Researcher: This site mixes hydrophobic side chains with charged groups and exposed backbone, so a binder must displace water without stranding polar atoms. The target is a D-isomer specific 2-hydroxyacid dehydrogenase catalytic domain-containing protein.

Its sequence is: MEAIMAPRVLVSDALSETAVQIFRDRGVDVDFMPKLGKDKEKLLEIIGQYDGLAIRSATKATEKVIAAATNLKVIGRAGIGVDNVDIPAASRRGIIVMNTPFGNSITTAELTMSTFRLLHAAASSS

The starting 63-residue minibinder is: QNLFETYSIFVVISAVLFIKENPDLTDVDDVLRGFKKRYPLFFEDDDEEVEEAVKEVARLLLR

Structure prediction before any mutation:
């Protein structure tokens, strides 16, 4: 038995509040703080509490942020760009980084494998 | 911004976290079965595409 606590996901960017609420309702423990990506001191203070981080372009997942993210296992970046994520730093910490470039439906039909990318978090095991 | 981008991200994040919480699950179909038990509400609306997304995340992470 790995953990007794539900995983916690932080949203630090202005992602869809409606989608956040849908996933809360479906059992994902989400803290929605859409302006947090521009408050680097606060982000550093709290990121260690989270298992997942959902961002867009306003949050910079720098080496410093990643070092503070002692429990983080995954960064999900909405859209096709990942230049705001320090991939080598994430890789050294075994943090998975994925983006989801696009969808245009309210169903999950747009989650085909062509919309998923496993970005290099060359985990310490690589 | 986009509802569908955010929705996609949460499915992916949830699948990754589930796999990491359950390192003894080394088969894609076992991961899917366990994920459905953990998050049954993801599958209420005949969401076969969520099923395929979870399987693909598993394929990527389990090799």
């Amino acid at each position: 038995m790995e953990a007794i606590m539900a995983p916690r996901v932080l949203v630090s960017d202005a992602l869809s509040e409606t989608a956040v609420q849908i996933f809360r309702d479906r059992g994902v423990d989400v803290d929605f703080m859409p302006k947090l990506g521009k408050d680097k001191e606060k982000l550093l203070e709290i990121i260690g509490q989270y298992d997942g981080l959902a961002i867009r372009s306003a949050t910079k997942a720098t080496e410093k942020v990643i070092a503070a993210a002692t429990n983080l296992k995954v960064i999900g970046r909405a859209g096709i760009g990942v230049d705001n994520v320090d991939i080598p730093a994430a890789s050294r910490r075994g943090i998975i980084v994925m983006n989801t470039p696009f969808g245009n439906s309210i169903t999950t039909a747009e989650l085909t494998m062509s919309t998923f990318r496993l970005l290099h978090a060359a985990a310490s095991s690589s | 911004q986009n509802l569908f981008e955010t929705y996609s991200i949460f499915v992916v994040i949830s699948a990754v976290l589930f796999i990491k919480e359950n390192p003894d699950l080394t088969d894609v179909d076992d991961v899917l079965r366990g994920f459905k038990k953990r998050y049954p509400l993801f599958f209420e609306d005949d969401d076969e595409e969520v099923e395929e997304a979870v399987k693909e995340v598993a394929r990527l992470l389990l090799r």

Modeller: Every structure and binding verdict here is predicted from a modelled interface, not measured. Each variant is built on and compared with the working design, the best so far, and only improvements are kept.

Researcher: Binder V50, in helix 3, has no steady target contact. True or false: V50Y weakens binding.

Modeller: False; predicted binding barely shifts. Tyrosine finds no lasting partner either.

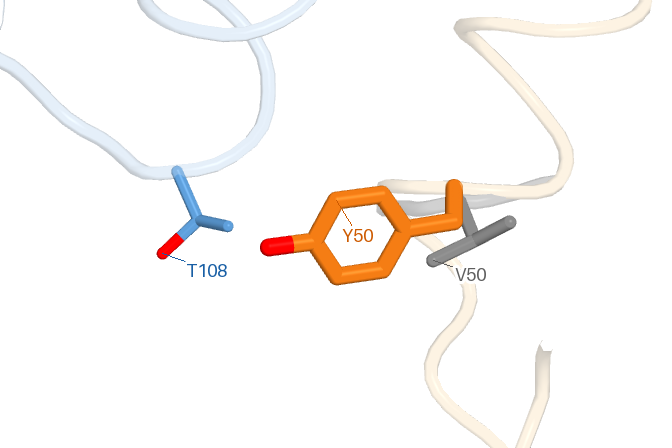
V50Y near target T108, with the old side chain gray, the new one orange and target residues blue. Here and below, any dashes link polar atoms that lie close in one sampled model; a bond that most other predictions lack is treated as absent in the text.

Researcher: Binder E5, in helix 1, grazes target R56, A78, G79 and T100. Could E5R weaken the interaction?

Modeller: Unlikely; it is predicted to stay similar. The pose shifts, and arginine merely brushes the surface, now including target G103 and N104.

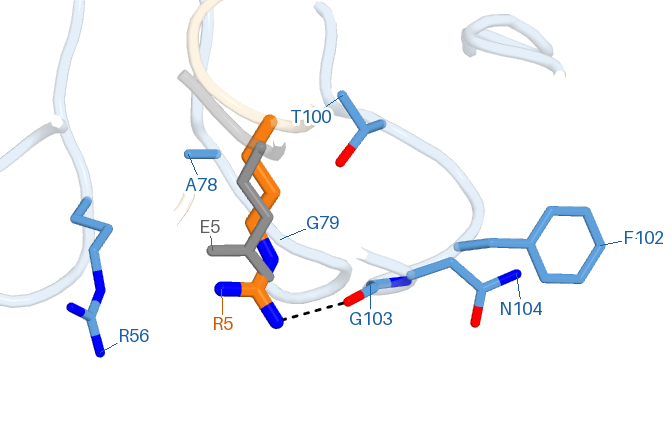
E5R with target R56, A78, T100 and G103.

Researcher: In helix 1, binder F10 nestles among target V9, V11, V20, F23 and V30, and binder L17 meets target P7, D51, K73 and V74. Binder loop residue P23 has no steady partner. Which way, if any, would F10S/L17S/P23I move binding?

Modeller: Sharply downward in the prediction, with no reliable placement. The serines probably sacrifice hydrophobic burial, though no mutation is isolated.

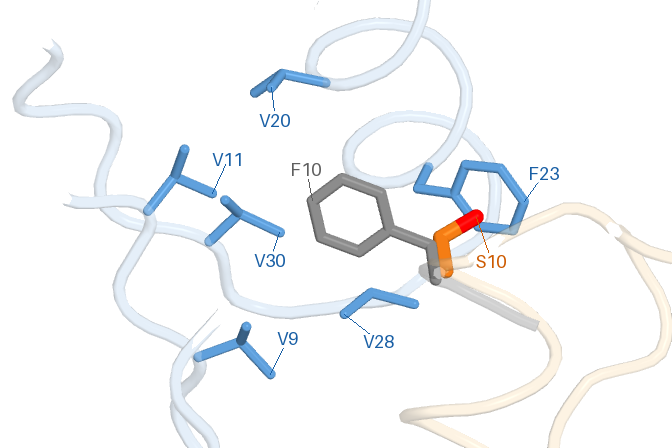
F10S overlaid on the earlier pose, with target V9, V11, F23 and V30.

Researcher: Binder Y7, in helix 1, touches target F23 and T108 and hydrogen-bonds to target R26. Does Y7L/P23Y improve on the working design?

Modeller: No, predicted binding declines greatly, and the docking is uncertain. Either mutation could be responsible; losing the proline might disturb the binder's own loop.

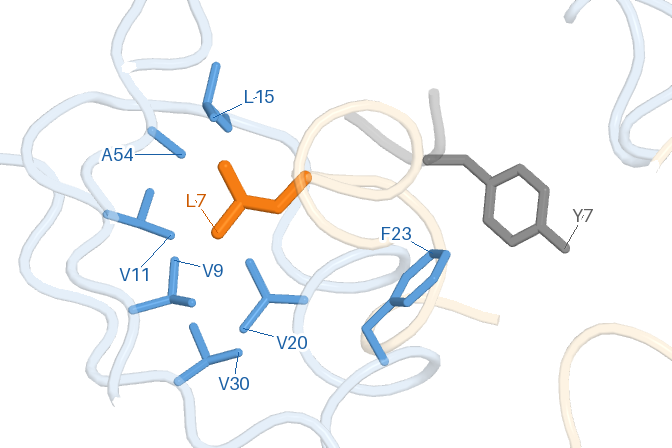
Y7L overlaid on the earlier pose, with target L15, V20 and F23.

Researcher: Binder L60, in helix 3, rests against target L118. Is L60K stronger or weaker?

Modeller: Neither; it is modelled about on par. Lysine leans on target F116 instead, perhaps using its hydrocarbon stem.

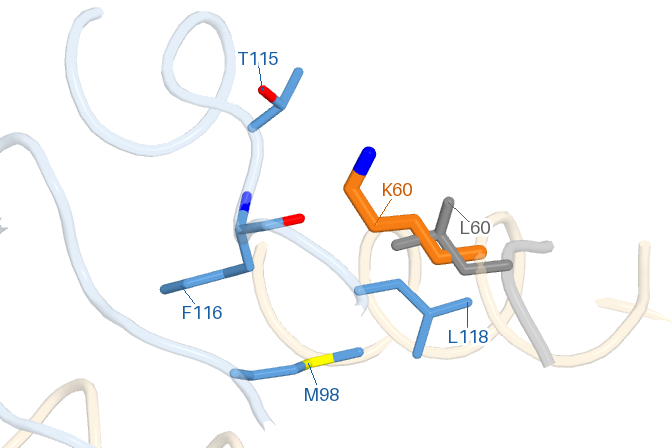
L60K with target F116 and L118.

Researcher: True or false: L17A, trimming the leucine against target P7, D51, K73 and V74, weakens binding.

Modeller: True, predicted binding weakens. Alanine only skims target P7 and K73, and the binder shifts, suggesting this position needs more bulk.

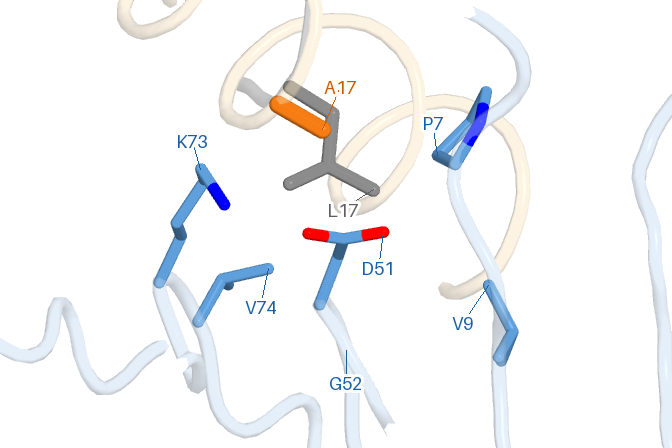
L17A with target P7, D51, K73 and V74.

Researcher: Binder I9, in helix 1, lies against target G76, R77, A78 and T100. Could I9Q/L17W, which also replaces that same leucine, weaken the interaction?

Modeller: Yes, a large loss is predicted, with no dependable pose. Burying a polar amide against the target's strands may be costly, but tryptophan's share is unresolved.

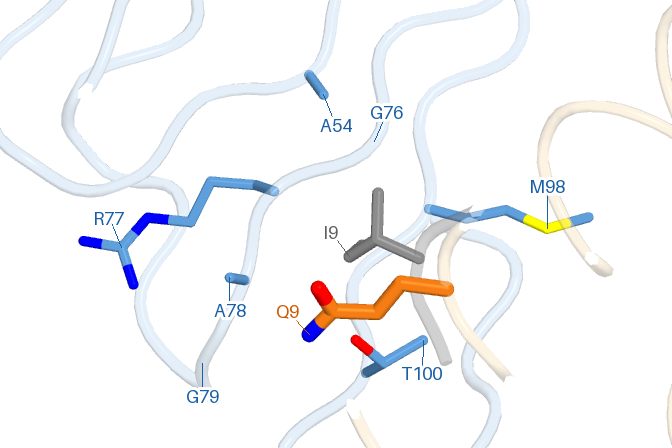
I9Q overlaid on the earlier pose, with target G76, R77, A78 and T100.

Researcher: In what direction would L17I alone move binding at the patch around target P7 and V74?

Modeller: Upward, by prediction, so it enters the working design. Isoleucine keeps leucine's partners, and binder K20 gains a hydrogen bond to the target's G94 backbone, although binder E21 nears the like-charged target D51. The different branching may seat the helix better.

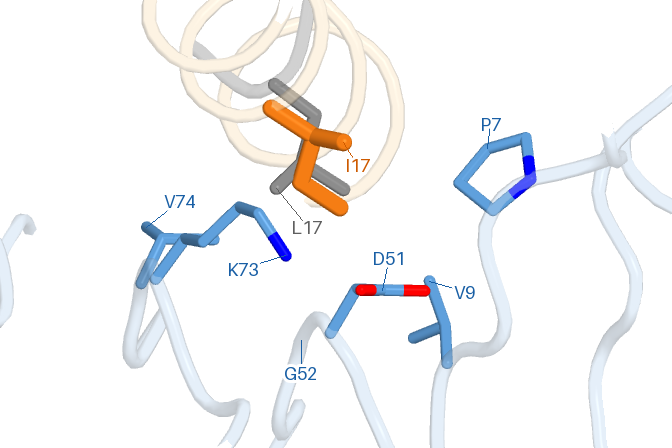
L17I with target P7, D51, K73 and V74.

Researcher: Besides making that bond, binder K20 in helix 1 touches target K73. Does K20A improve binding?

Modeller: No, computed binding declines. Alanine still meets target K73 but cannot make the hydrogen bond, which probably explains the loss.

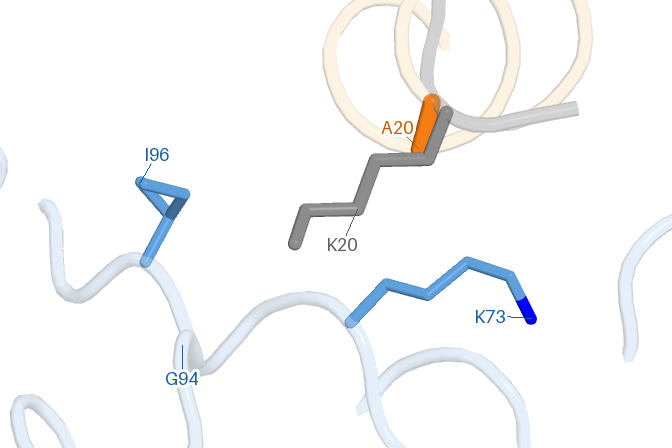
K20A with target K73, G94 and I96.

Researcher: Binder loop residue L41 contacts target R26, while binder E49 in helix 3 brushes target I106 and T108. Is L41I/E49D stronger or weaker?

Modeller: Weaker, as modelled. Isoleucine retains target R26 and aspartate grazes target T108, but binder F42 loses target V28. These conservative changes may unsettle the loop's fit.

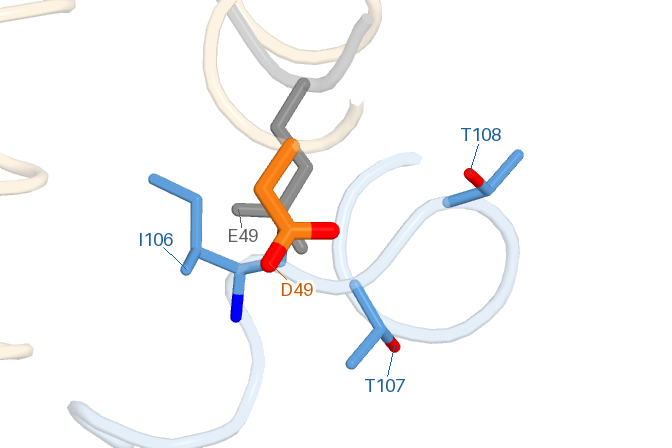
E49D with target I106, T107 and T108.

Researcher: Binder E5 now forms a salt bridge with target R56, touches target A78 and bonds to the target's G79 backbone. Binder V12, in helix 1, meets target M98 and F116; binder loop residue Y39 meets target P7. True or false: E5M/V12Y/Y39V weakens binding.

Modeller: True, the prediction is weaker. Methionine contacts target A78, F102 and T100, tyrosine meets target M98 and T100, and valine disengages. The new contacts apparently fail to repay the lost salt bridge and packing.

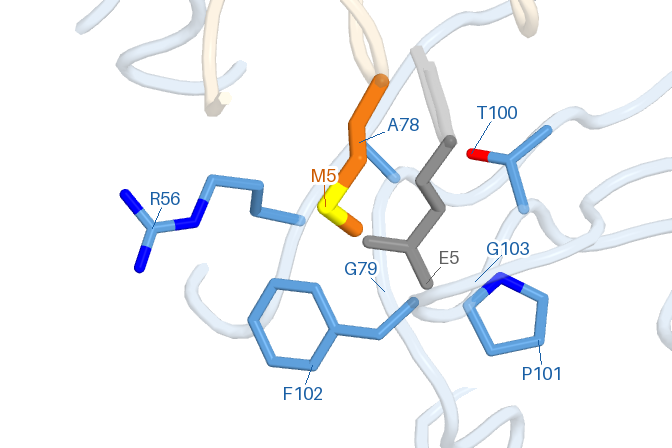
E5M with target R56, A78, G79 and F102.

Researcher: Binder Y7 still touches target F23 and bonds to target R26; the binder's terminal R63 has no steady partner. Could Y7A/R63Q weaken the interaction?

Modeller: Unlikely; it is expected to strengthen it, and both mutations are kept. Alanine retains target F23, and binder I9 gains target A54. A smaller residue may let the helix settle closer, though neither mutation is isolated.

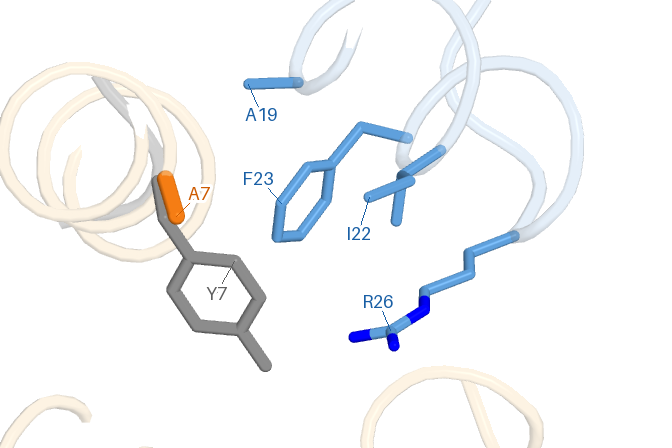
Y7A with target F23 and R26.

Researcher: Binder Q1, at the other terminus, hydrogen-bonds to target R56, and binder A53 in helix 3 touches target F116. Which way would Q1Y/A53I move binding?

Modeller: Downward, in the model. Tyrosine exchanges the bond for contact with target A14 and L15, while isoleucine keeps target F116. Binder I9 loses target A54 and A78, suggesting poorer seating.

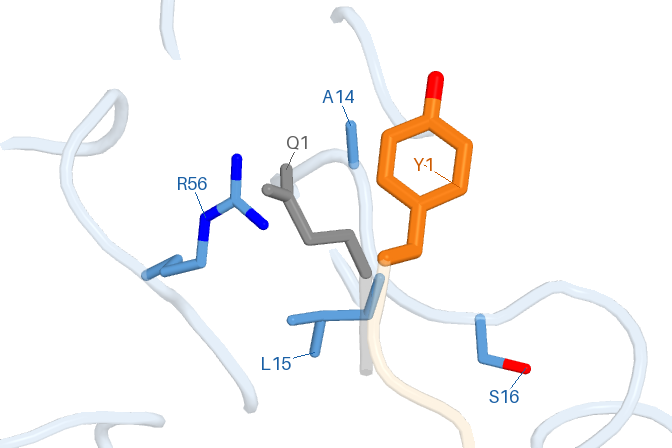
Q1Y with target A14, L15 and R56.

Researcher: Binder L61, in helix 3, contacts target I96, M98 and L118, and binder L41 still rests on target R26. Does L41D/L61W improve binding?

Modeller: No, predicted binding falls steeply. Aspartate stays against target R26, tryptophan keeps only target I96, and binder I9 and K20 lose some packing. The bulky ring may fit poorly, or the loop may need its leucine.

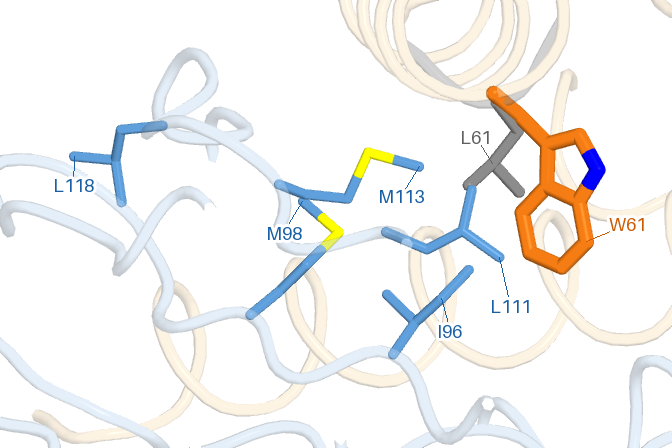
L61W with target I96, M98 and L118.

Researcher: Binder R38, in helix 2, skims target I4 through P7. Is I17W/R38L/L61M, which also alters the contacts with target V74 and I96, stronger or weaker?

Modeller: Neither; it is predicted about on par. Tryptophan spreads over target I4 through P7 and D51, leaving target K73 and V74. Leucine meets target I4, and methionine grazes target I96. Gains and losses may cancel.

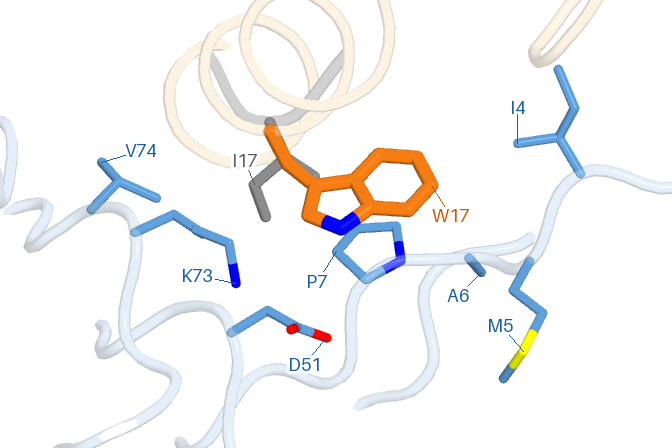
I17W with target I4, P7, D51 and V74.

Researcher: Binder S8, in helix 1, touches target T100 and F116; binder F10 still fills its hydrophobic cluster, and binder R38 remains peripheral. True or false: S8G/F10M/R38T weakens binding.

Modeller: True, computed binding weakens. Methionine misses target V11 and V20, glycine makes only glancing contact, and threonine has no steady partner. Poorer filling or a more flexible helix could be responsible.

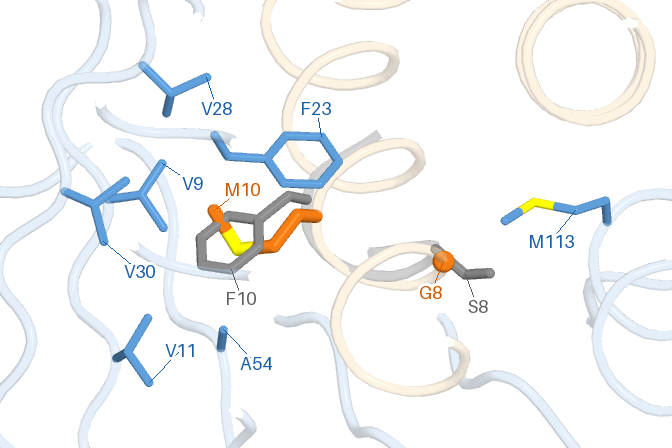
F10M and S8G with target V9, V11, F23 and V30.

Researcher: Could V12Q, replacing the valine against target M98 and F116, weaken the interaction?

Modeller: Yes, weakening is predicted. Glutamine keeps those neighbours, but its amide probably suits them poorly. Packing is also lost elsewhere along the helix, despite new hydrogen bonds.

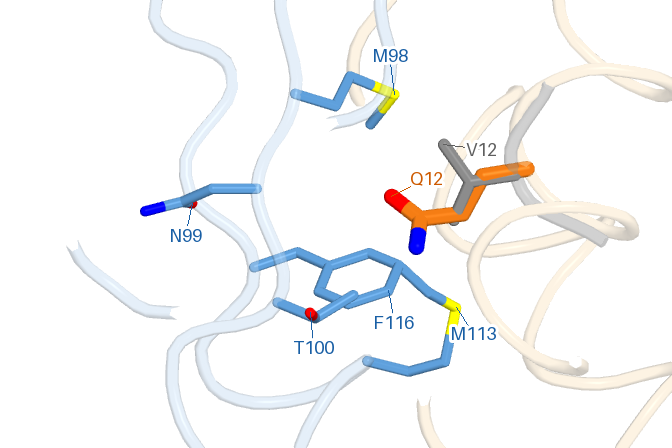
V12Q with target M98 and F116.

Researcher: Binder I9 contacts target A54, G76, R77, A78 and T100, and binder L61 contacts target I96, M98 and L118. Binder E52, in helix 3, has no steady partner. Which way would I9V/E52R/L61M move binding?

Modeller: Upward, by prediction, and all three are kept. Valine gives up only target R77, methionine holds target I96, and arginine finds no partner. Binder K20 gains a bond to the target's K73 backbone. Valine may fit the strands more snugly, but the contacts do not single out a cause.

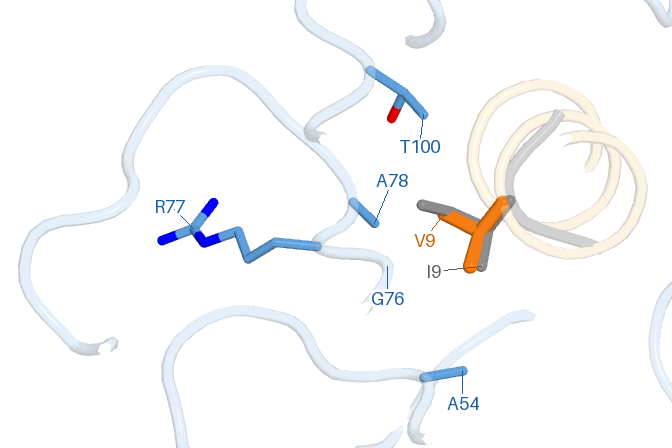
I9V with target A54, G76, R77, A78 and T100.

Researcher: Which design is best overall?

Modeller: The one carrying Y7A/I9V/L17I/E52R/L61M/R63Q, predicted to bind far better than the start, with a confidently modelled interface.

Its sequence is: QNLFETASVFVVISAVIFIKENPDLTDVDDVLRGFKKRYPLFFEDDDEEVERAVKEVARLMLQ

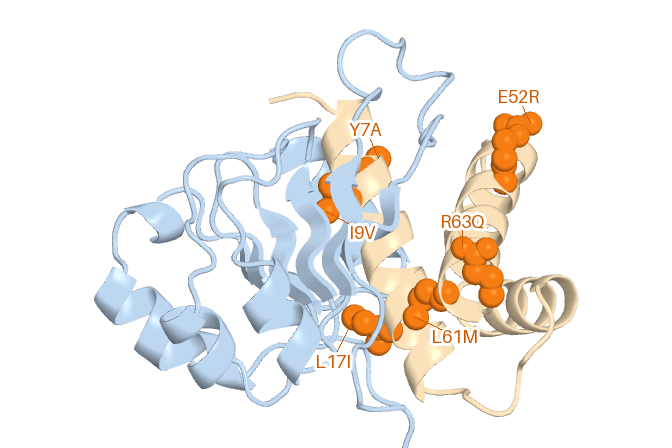
The final complex, with the target pale blue, the binder pale orange and side chains changed from the start as orange spheres.

Researcher: What does this target want from a binder?

Modeller: The predictions favor a closely fitted hydrophobic face on helix 1. That means phenylalanine at binder position 10 among the target's valines and F23, compact nonpolar residues at binder positions 9, 12, 13 and 16 against the strands, and isoleucine at 17. Alanine suffices at 7. Around this core, binder K20 bonds to target backbone, binder L41, F42 and D45 engage target R26, and helix 3 covers target I96, M98 and F116.

They disfavor alanine at binder position 17 or 20 and glutamine at 12. Less certainly, because the mutations come in groups, they argue against polar residues at 9 or 10, tryptophan at 61, and replacing binder P23 or L41.